The target is a GCN5 family acetyltransferase from Methanosarcina.

Target sequence: MIRDAIGAFLIRNWKQTEKESVMSIEDVMLPEVFRIQEEGFENQGQNELIKYSKKLRKIFYVIKSQDQVVGYSTYYIRLIPSLKGFKKISVICSISVDKSFRRNGFGEKLLKESIQEMKLNKVSSILLYVSVNNTSAVKLYEKLGFRIIKETKNICGDKRCYEMELNLI

Starting minibinder: MIIKFPSKEDYIKALKIYLKENEEDRDEIIEMLEADDENGSLSPEARQMLTMHKRFLEEQIRAFREVLRELEQ

A model of the two together, with the target as the first chain:
């Protein structure tokens, strides 16, 4: 997909922050990431994860516990044009935690550590889409400072989704 | 935080490059949706995701075109 080439260009000078247990994806980690993805939905997303691991590796985050992959998140960068230039934002494409490790704070840690890195790289805001019915995820995002911007009908199957935004300034 | 360019001309050039990339991505999705219309190649979930992505790209394309129009007047 041509967007993958633009995405790689937009992060060519990406600076990585020092992190505790979050790191960028490595090829050896992909089988564990695929297992976590399959727990959450159909295999339709493996091709996207492979593309992200190759083209957007620096913003494909993995979190480990005791040398085991327990979660991951993927982002892409979007440019918003204006008369004065581009505003850079990121979008969370996916975030998932191994079913056996949920409610141990790994999702929050993934987000906190990646948000710090987004700030360093002059990302103006982070967007995400979440089902209105995913109450635990919505609460987590609100705890981290995301605000609901609008509701949309189409993104999460037949279910309504919130568009949420975190301003990074 | 605005990414700025050395000149208006450099910015217009960048806008045209990104507009073209968005248009090509949108067209690729259209081809996938048309193939699904003919032979059912996509799951309902995949089709819905691609349809939403197409709408997002259409919004992006319009935004780039509007800025280009104003800058080139």
């Amino acid at each position: 997909m041509i967007r993958d080439a633009i995405g790689a260009f937009l992060i060519r000078n990406w600076k990585q922050t020092e992190k505790e247990s979050v790191m960028s994806i490595e090829d050896v980690m992909l089988p564990e990431v695929f297992r976590i993805q399959e727990e959450g939905f159909e295999n339709q997303g493996q091709n996207e994860l492979i593309k992200y691991s190759k083209k957007l590796r620096k913003i494909f985050y993995v979190i480990k516990s005791q040398d085991q992959v327990v979660g991951y998140s993927t982002y892409y960068i979007r440019l918003i044009p204006s008369l004065k230039g581009f505003k850079k934002i990121s979008v969370i494409c996916s975030i998932s935690v191994d079913k056996s490790f949920r409610r141990n704070g790994f999702g929050e840690k993934l987000l906190k550590e990646s948000i710090q890195e987004m700030k360093l790289n002059k990302v103006s805001s982070i967007l995400l889409y979440v089902s209105v019915n995913n109450t635990s995820a919505v609460k987590l995002y609100e705890k981290l400072g995301f605000r609901i911007i609008k509701e949309t009908k189409n993104i999460c199957g037949d279910k309504r989704c919130y568009e949420m935004e975190l301003n990074l300034i | 935080m605005i990414i700025k360019f050395p000149s208006k001309e450099d910015y217009i050039k960048a806008l045209k490059i990104y507009l073209k990339e968005n248009e090509e991505d949108r067209d690729e999705i259209i081809e996938m949706l048309e193939a699904d219309d003919e032979n059912g190649s996509l799951s309902p979930e995949a089709r819905q995701m691609l349809t939403m992505h197409k709408r997002f790209l259409e919004e992006q394309i319009r935004a780039f075109r509007e800025v280009l129009r104003e800058l080139e007047q």

All structures and binding effects described here are computed predictions, not laboratory measurements.

## Variant 1

Leu15Phe/Glu21Asn alters the binder's first helix, where Leu15 touches target Phe86 and Glu21 touches target Ile6. Predicted binding is weaker than for the parent, the best design so far. The binder cannot be placed reliably, and neither substitution can be singled out.

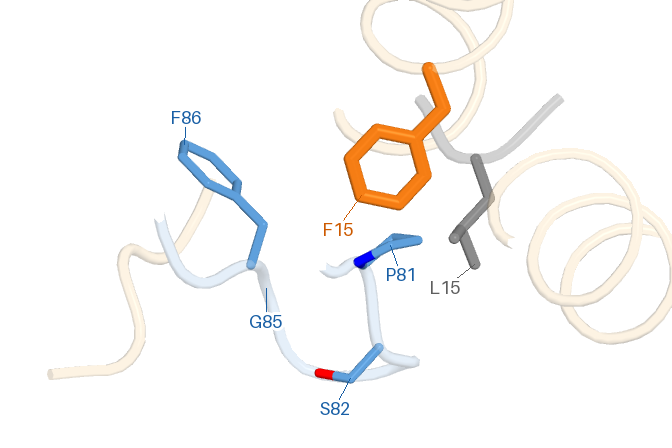
Leu15Phe near target Pro81 and Phe86, with the old side chain gray, the new one orange and target residues blue. Only one of the repeated predictions is pictured each time, with dashes for its possible hydrogen bonds; the discussion ignores those that don't recur across predictions.

## Variant 2

Ile3Val/Tyr18Asp changes Ile3, in the N-terminal loop, which pairs backbones with target Phe86, and first-helix Tyr18, which contacts target Ile6, Leu79 and Phe86. Predicted affinity falls, and the pose becomes uncertain. A carboxylate probably suits these nonpolar neighbors poorly, though valine may contribute.

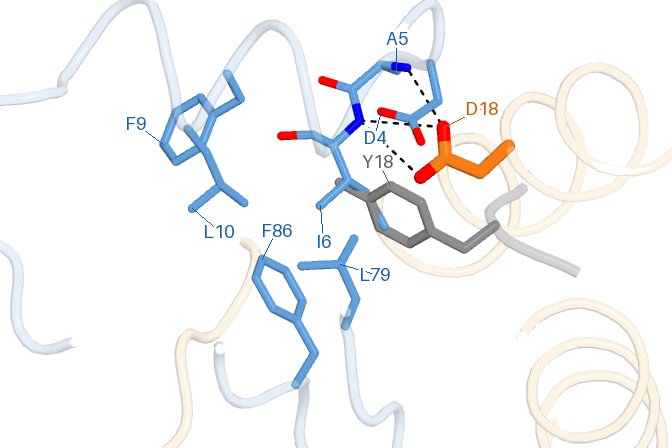
Tyr18Asp among target Ile6, Leu79 and Phe86.

## Variant 3

Tyr11Asp replaces a first-helix residue that hydrogen-bonds to the backbone of target Ser82 and Gly85 and leans on Phe86. Predicted binding is far weaker, with no dependable pose. Aspartate is probably too short to reach this target loop and lacks tyrosine's hydrogen-bond donor.

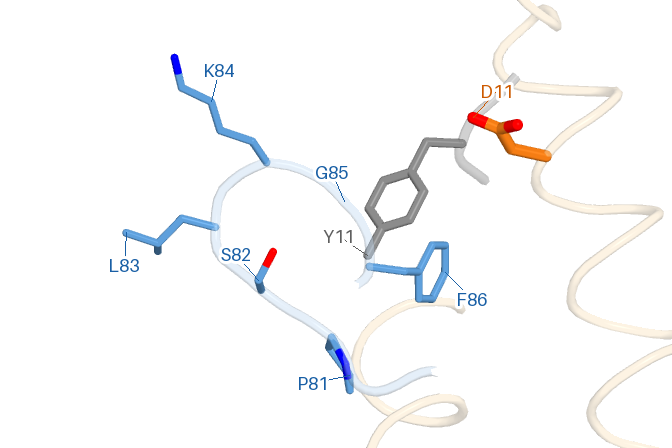
Tyr11Asp beside target Ser82, Gly85 and Phe86.

## Variant 4

Tyr11Trp/Glu28Arg replaces the same tyrosine and first-helix Glu28, which touches target Met1. The pair is predicted to diminish binding. In a shifted pose, Trp11 bonds to the backbone of target Ser82 and Leu83, Arg28 finds no lasting partner, and binder Ala14 and Leu15 leave target Phe86. The bulkier ring may force this rearrangement, but its effect is not isolated.

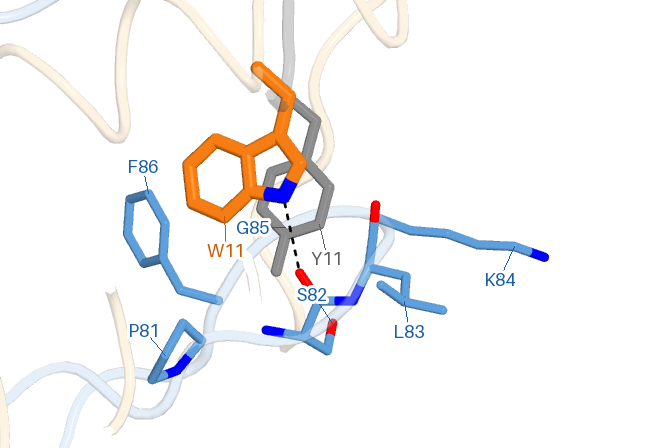
Tyr11Trp along target Pro81 through Phe86.

## Variant 5

Ile2Leu changes an N-terminal loop residue lying against target Lys84 and Gly85. Predicted affinity rises, and this variant becomes the parent. Leu2 contacts target Lys84 and Lys87, while binder His53 gains contact with target Tyr76. Branching farther from the backbone may fit the lysines' aliphatic stems better.

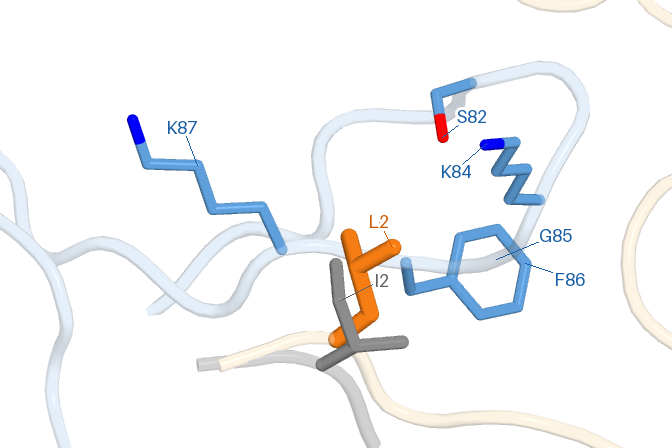
Ile2Leu near target Lys84, Gly85 and Lys87.

## Variant 6

Glu28Gln/Phe56Ile changes Glu28, which grazes the target's N-terminus, and second-helix Phe56, which rests against target Tyr76, Arg78 and Tyr129. Predicted binding is weaker. Gln28 remains marginal, Ile56 keeps only Tyr129, and binder His53 loses a hydrogen bond to target Arg78. Losing the ring is a plausible cause, though the substitutions are not separated.

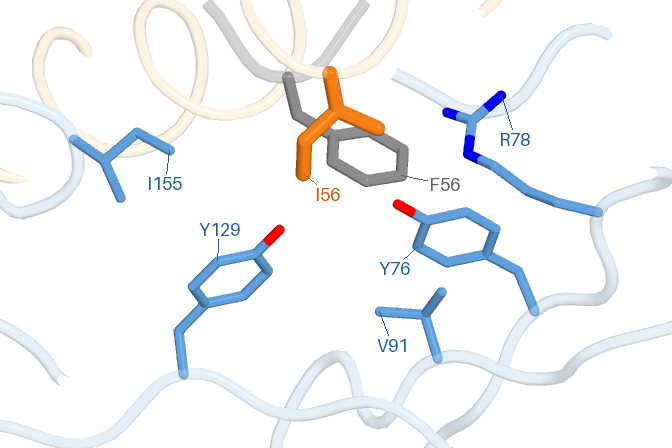
Phe56Ile facing target Tyr76, Arg78 and Tyr129.

## Variant 7

Glu21Asp shortens a side chain that, in this parent, forms a salt bridge with target Arg3 and touches Ile6. Predicted affinity falls sharply. Asp21 keeps Ile6 but loses the bridge, and binder His53 loses its bond to target Arg78. With charge unchanged, reach seems to matter.

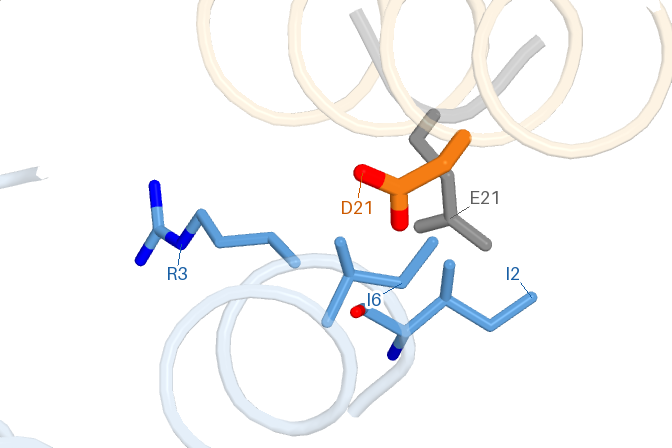
Glu21Asp near target Arg3 and Ile6.

## Variant 8

Leu2Lys/Glu70Gly replaces Leu2, beside target Lys84 and Lys87, and second-helix Glu70, which touches target Leu83. Predicted binding is much weaker, and no reliable placement emerges. Lysine may repel the target's lysines, and glycine may loosen the helix; either could be responsible.

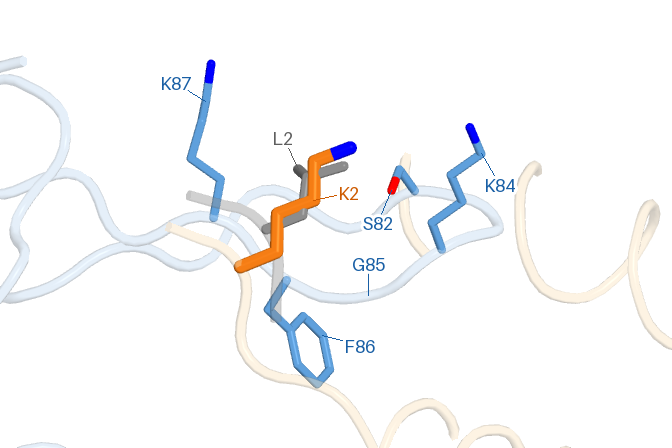
Leu2Lys beside target Lys84 and Lys87.

## Variant 9

Asp25Asn neutralizes a first-helix residue that only brushes target Ile2, Arg3, Asp4 and Arg78. It is predicted to diminish binding. Asn25 stays peripheral, while binder Glu21 gains hydrogen bonds to the backbone of target Ala5 and Ile6. These contacts do not explain the decline.

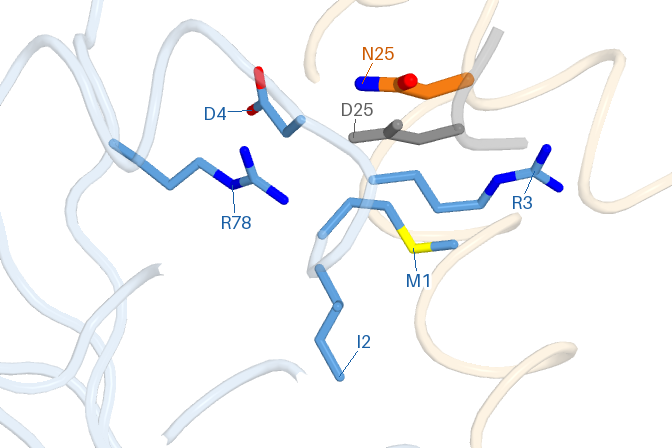
Asp25Asn near target Arg3, Asp4 and Arg78.

## Variant 10

Leu57Val trims a second-helix residue that scarcely reaches target Arg78. Predicted affinity falls. Val57 makes no persistent target contact, and binder His53 loses its bond to Arg78. The effect may be indirect, since valine is less suited to helices than leucine.

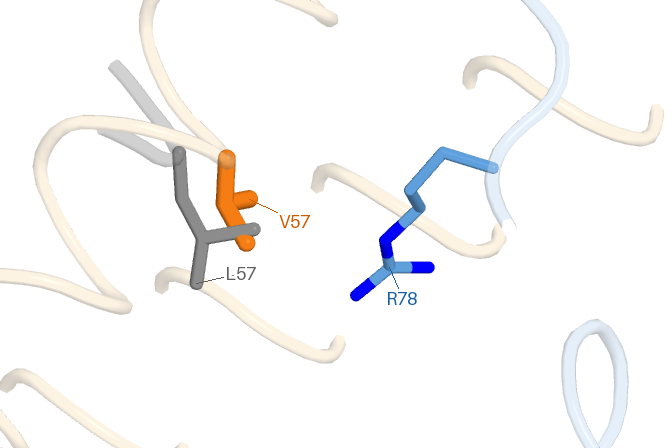
Leu57Val near target Arg78.

## Variant 11

Leu2Ile/Phe56Met restores isoleucine beside target Lys84 and Lys87 and replaces the ring against target Tyr76, Arg78 and Tyr129. Predicted binding is far weaker. Binder Ile2 touches only Gly85, Met56 touches only Tyr76, and His53 loses Tyr76 and Arg78. The reversion undoes an earlier gain, and flexible methionine probably stands in poorly for a flat ring.

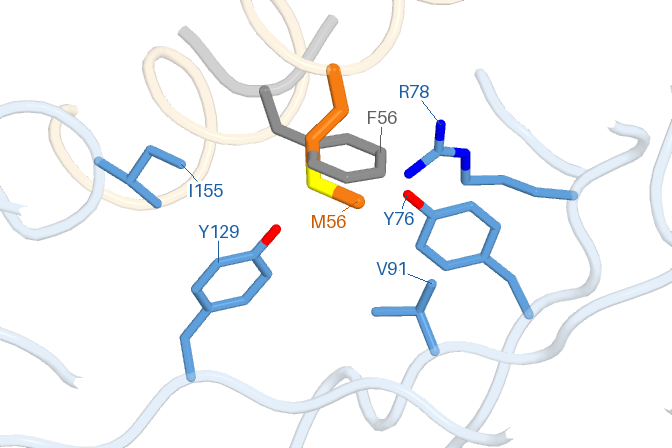
Phe56Met facing target Tyr76, Arg78 and Tyr129.

## Variant 12

Glu21Ser removes the carboxylate paired with target Arg3. The substitution is predicted to diminish binding. Ser21 still touches target Ile6, but the salt bridge disappears, as do binder His53's contacts with target Tyr76 and Arg78. A long acidic side chain again seems preferred, though the contacts do not show why serine costs less than aspartate.

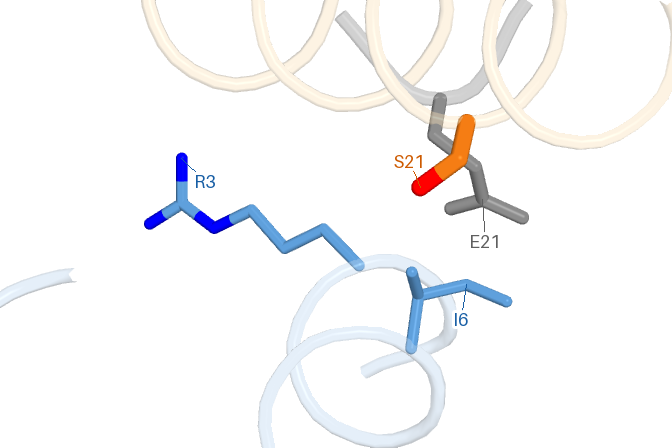
Glu21Ser near target Arg3 and Ile6.

## Variant 13

Phe56Arg puts a positive charge where the ring meets target Tyr76, Arg78 and Tyr129. Predicted affinity falls. Arg56 hydrogen-bonds to Tyr76 but gives up Arg78 and Tyr129, and binder Gln60 replaces His53 in bonding to Arg78. The new bonds apparently cannot offset lost ring packing and possible charge repulsion.

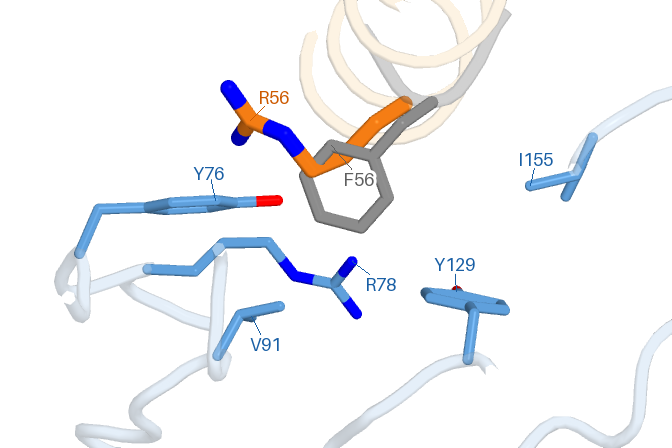
Phe56Arg among target Tyr76, Arg78 and Tyr129.

## Variant 14

Phe56His offers the same target residues a smaller, polar ring. It is predicted to boost binding and is carried forward. His56 retains Tyr76, Arg78 and Tyr129 and adds a hydrogen bond to Tyr76, suggesting that this site favors a ring that can also make polar bonds. The pose shifts as well: binder Leu2 gains target Gly85 and Phe86, and Ile3 gains Lys88, while binder Tyr11 and Ala14 leave Phe86.

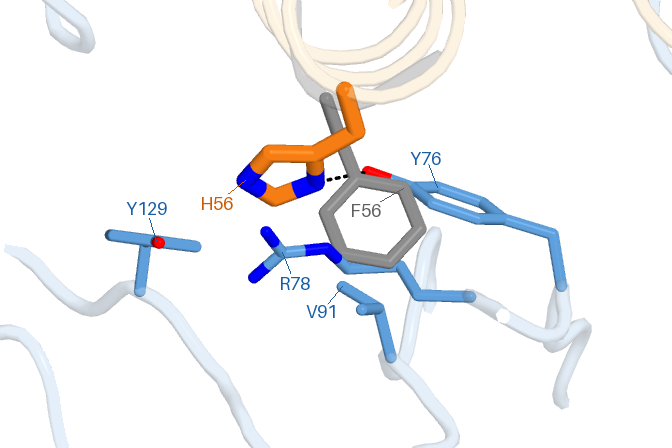
Phe56His near target Tyr76, Arg78 and Tyr129, with the old binder overlaid on the new pose.

## Variant 15

Glu45Asn/Met49Asn alters the second helix, where Glu45 has no consistent target partner and Met49 touches target Glu48, Tyr52 and Cys93. Predicted binding is stronger, making this the parent. Asn45 hydrogen-bonds to target Glu39, and Asn49 bonds to Glu48 while keeping Cys93. Binder Ser43 gains target Gln44, and binder Ile29 replaces Met32 against target Lys51. Neutral donors probably suit this acidic patch, though the credit cannot be divided.

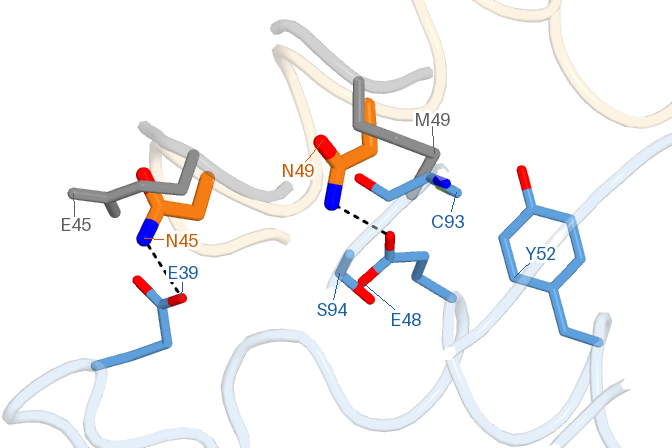
Glu45Asn/Met49Asn near target Glu39, Glu48 and Cys93.

## Variant 16

Tyr11Asp returns in the current parent, where Tyr11 touches target Gly85 and bonds to the backbone of Ser82 and Gly85. Predicted affinity falls steeply, leaving the pose unresolved. Gains elsewhere apparently cannot replace this anchor.

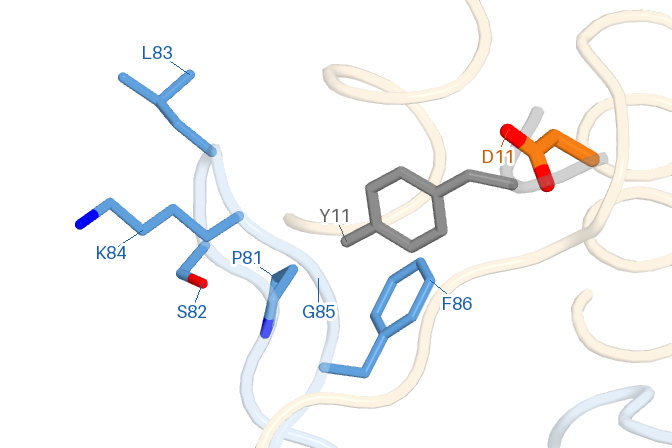
Tyr11Asp beside target Ser82 and Gly85.

## Variant 17

Arg62Ala truncates a second-helix residue with no sustained target contact. Predicted binding is essentially unchanged, and the parent is retained. Ala62 likewise has no partner, consistent with a position outside the interface.

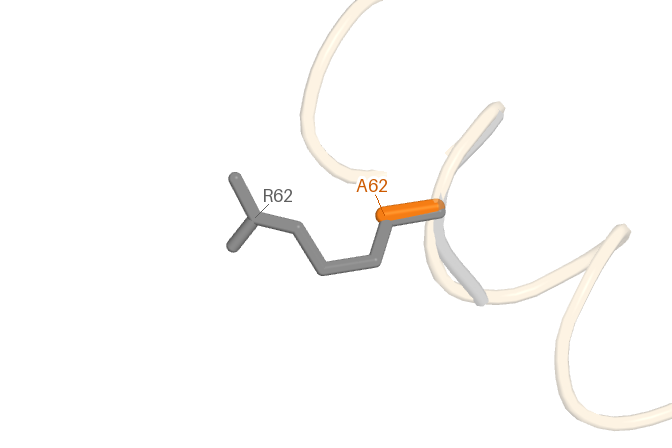
Arg62Ala, with no target residue close enough to show.

## What the predictions favor

The best design is variant 15, which carries Ile2Leu/Glu45Asn/Met49Asn/Phe56His and has far stronger predicted binding than the starting minibinder.

Final sequence: MLIKFPSKEDYIKALKIYLKENEEDRDEIIEMLEADDENGSLSPNARQNLTMHKRHLEEQIRAFREVLRELEQ

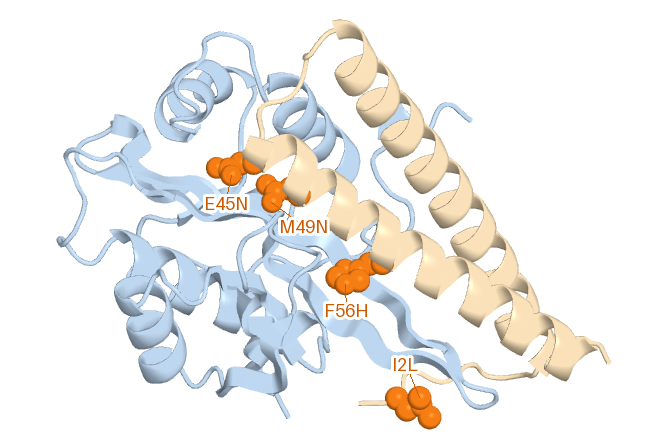
The final complex, with the target pale blue, the binder pale orange and side chains that differ from the start as orange spheres.

Around target Pro81 through Lys88, the predictions favor tyrosine at binder position 11 for backbone hydrogen bonds and leucine at position 2 for packing. Binder Ile3, Phe5 and Tyr18 surround target Phe86, while binder Phe64, Val67 and Leu71 cover target Pro81 and Leu83, although none of these is tested alone.

At target Tyr76, Arg78 and Tyr129, they favor a hydrogen-bonding ring: binder His56 bonds to both tyrosines in the final model. Opposite target Glu39 and Glu48, they favor asparagines at 45 and 49, tested only together.

Glu21, Asp25 and Leu57 also appear worth keeping in the binder, though their tests precede the change in pose. In the final model, Glu21 bonds to the backbone of target Phe9 and Leu10, and binder Asp25 and Glu28 form salt bridges with target Lys55.

The predictions argue against aspartate at 11, shorter side chains at 21, asparagine at 25, arginine at 56 and valine at 57. Paired substitutions also cast doubt on lysine at 2, aspartate at 18, glycine at 70 and aliphatic side chains at 56.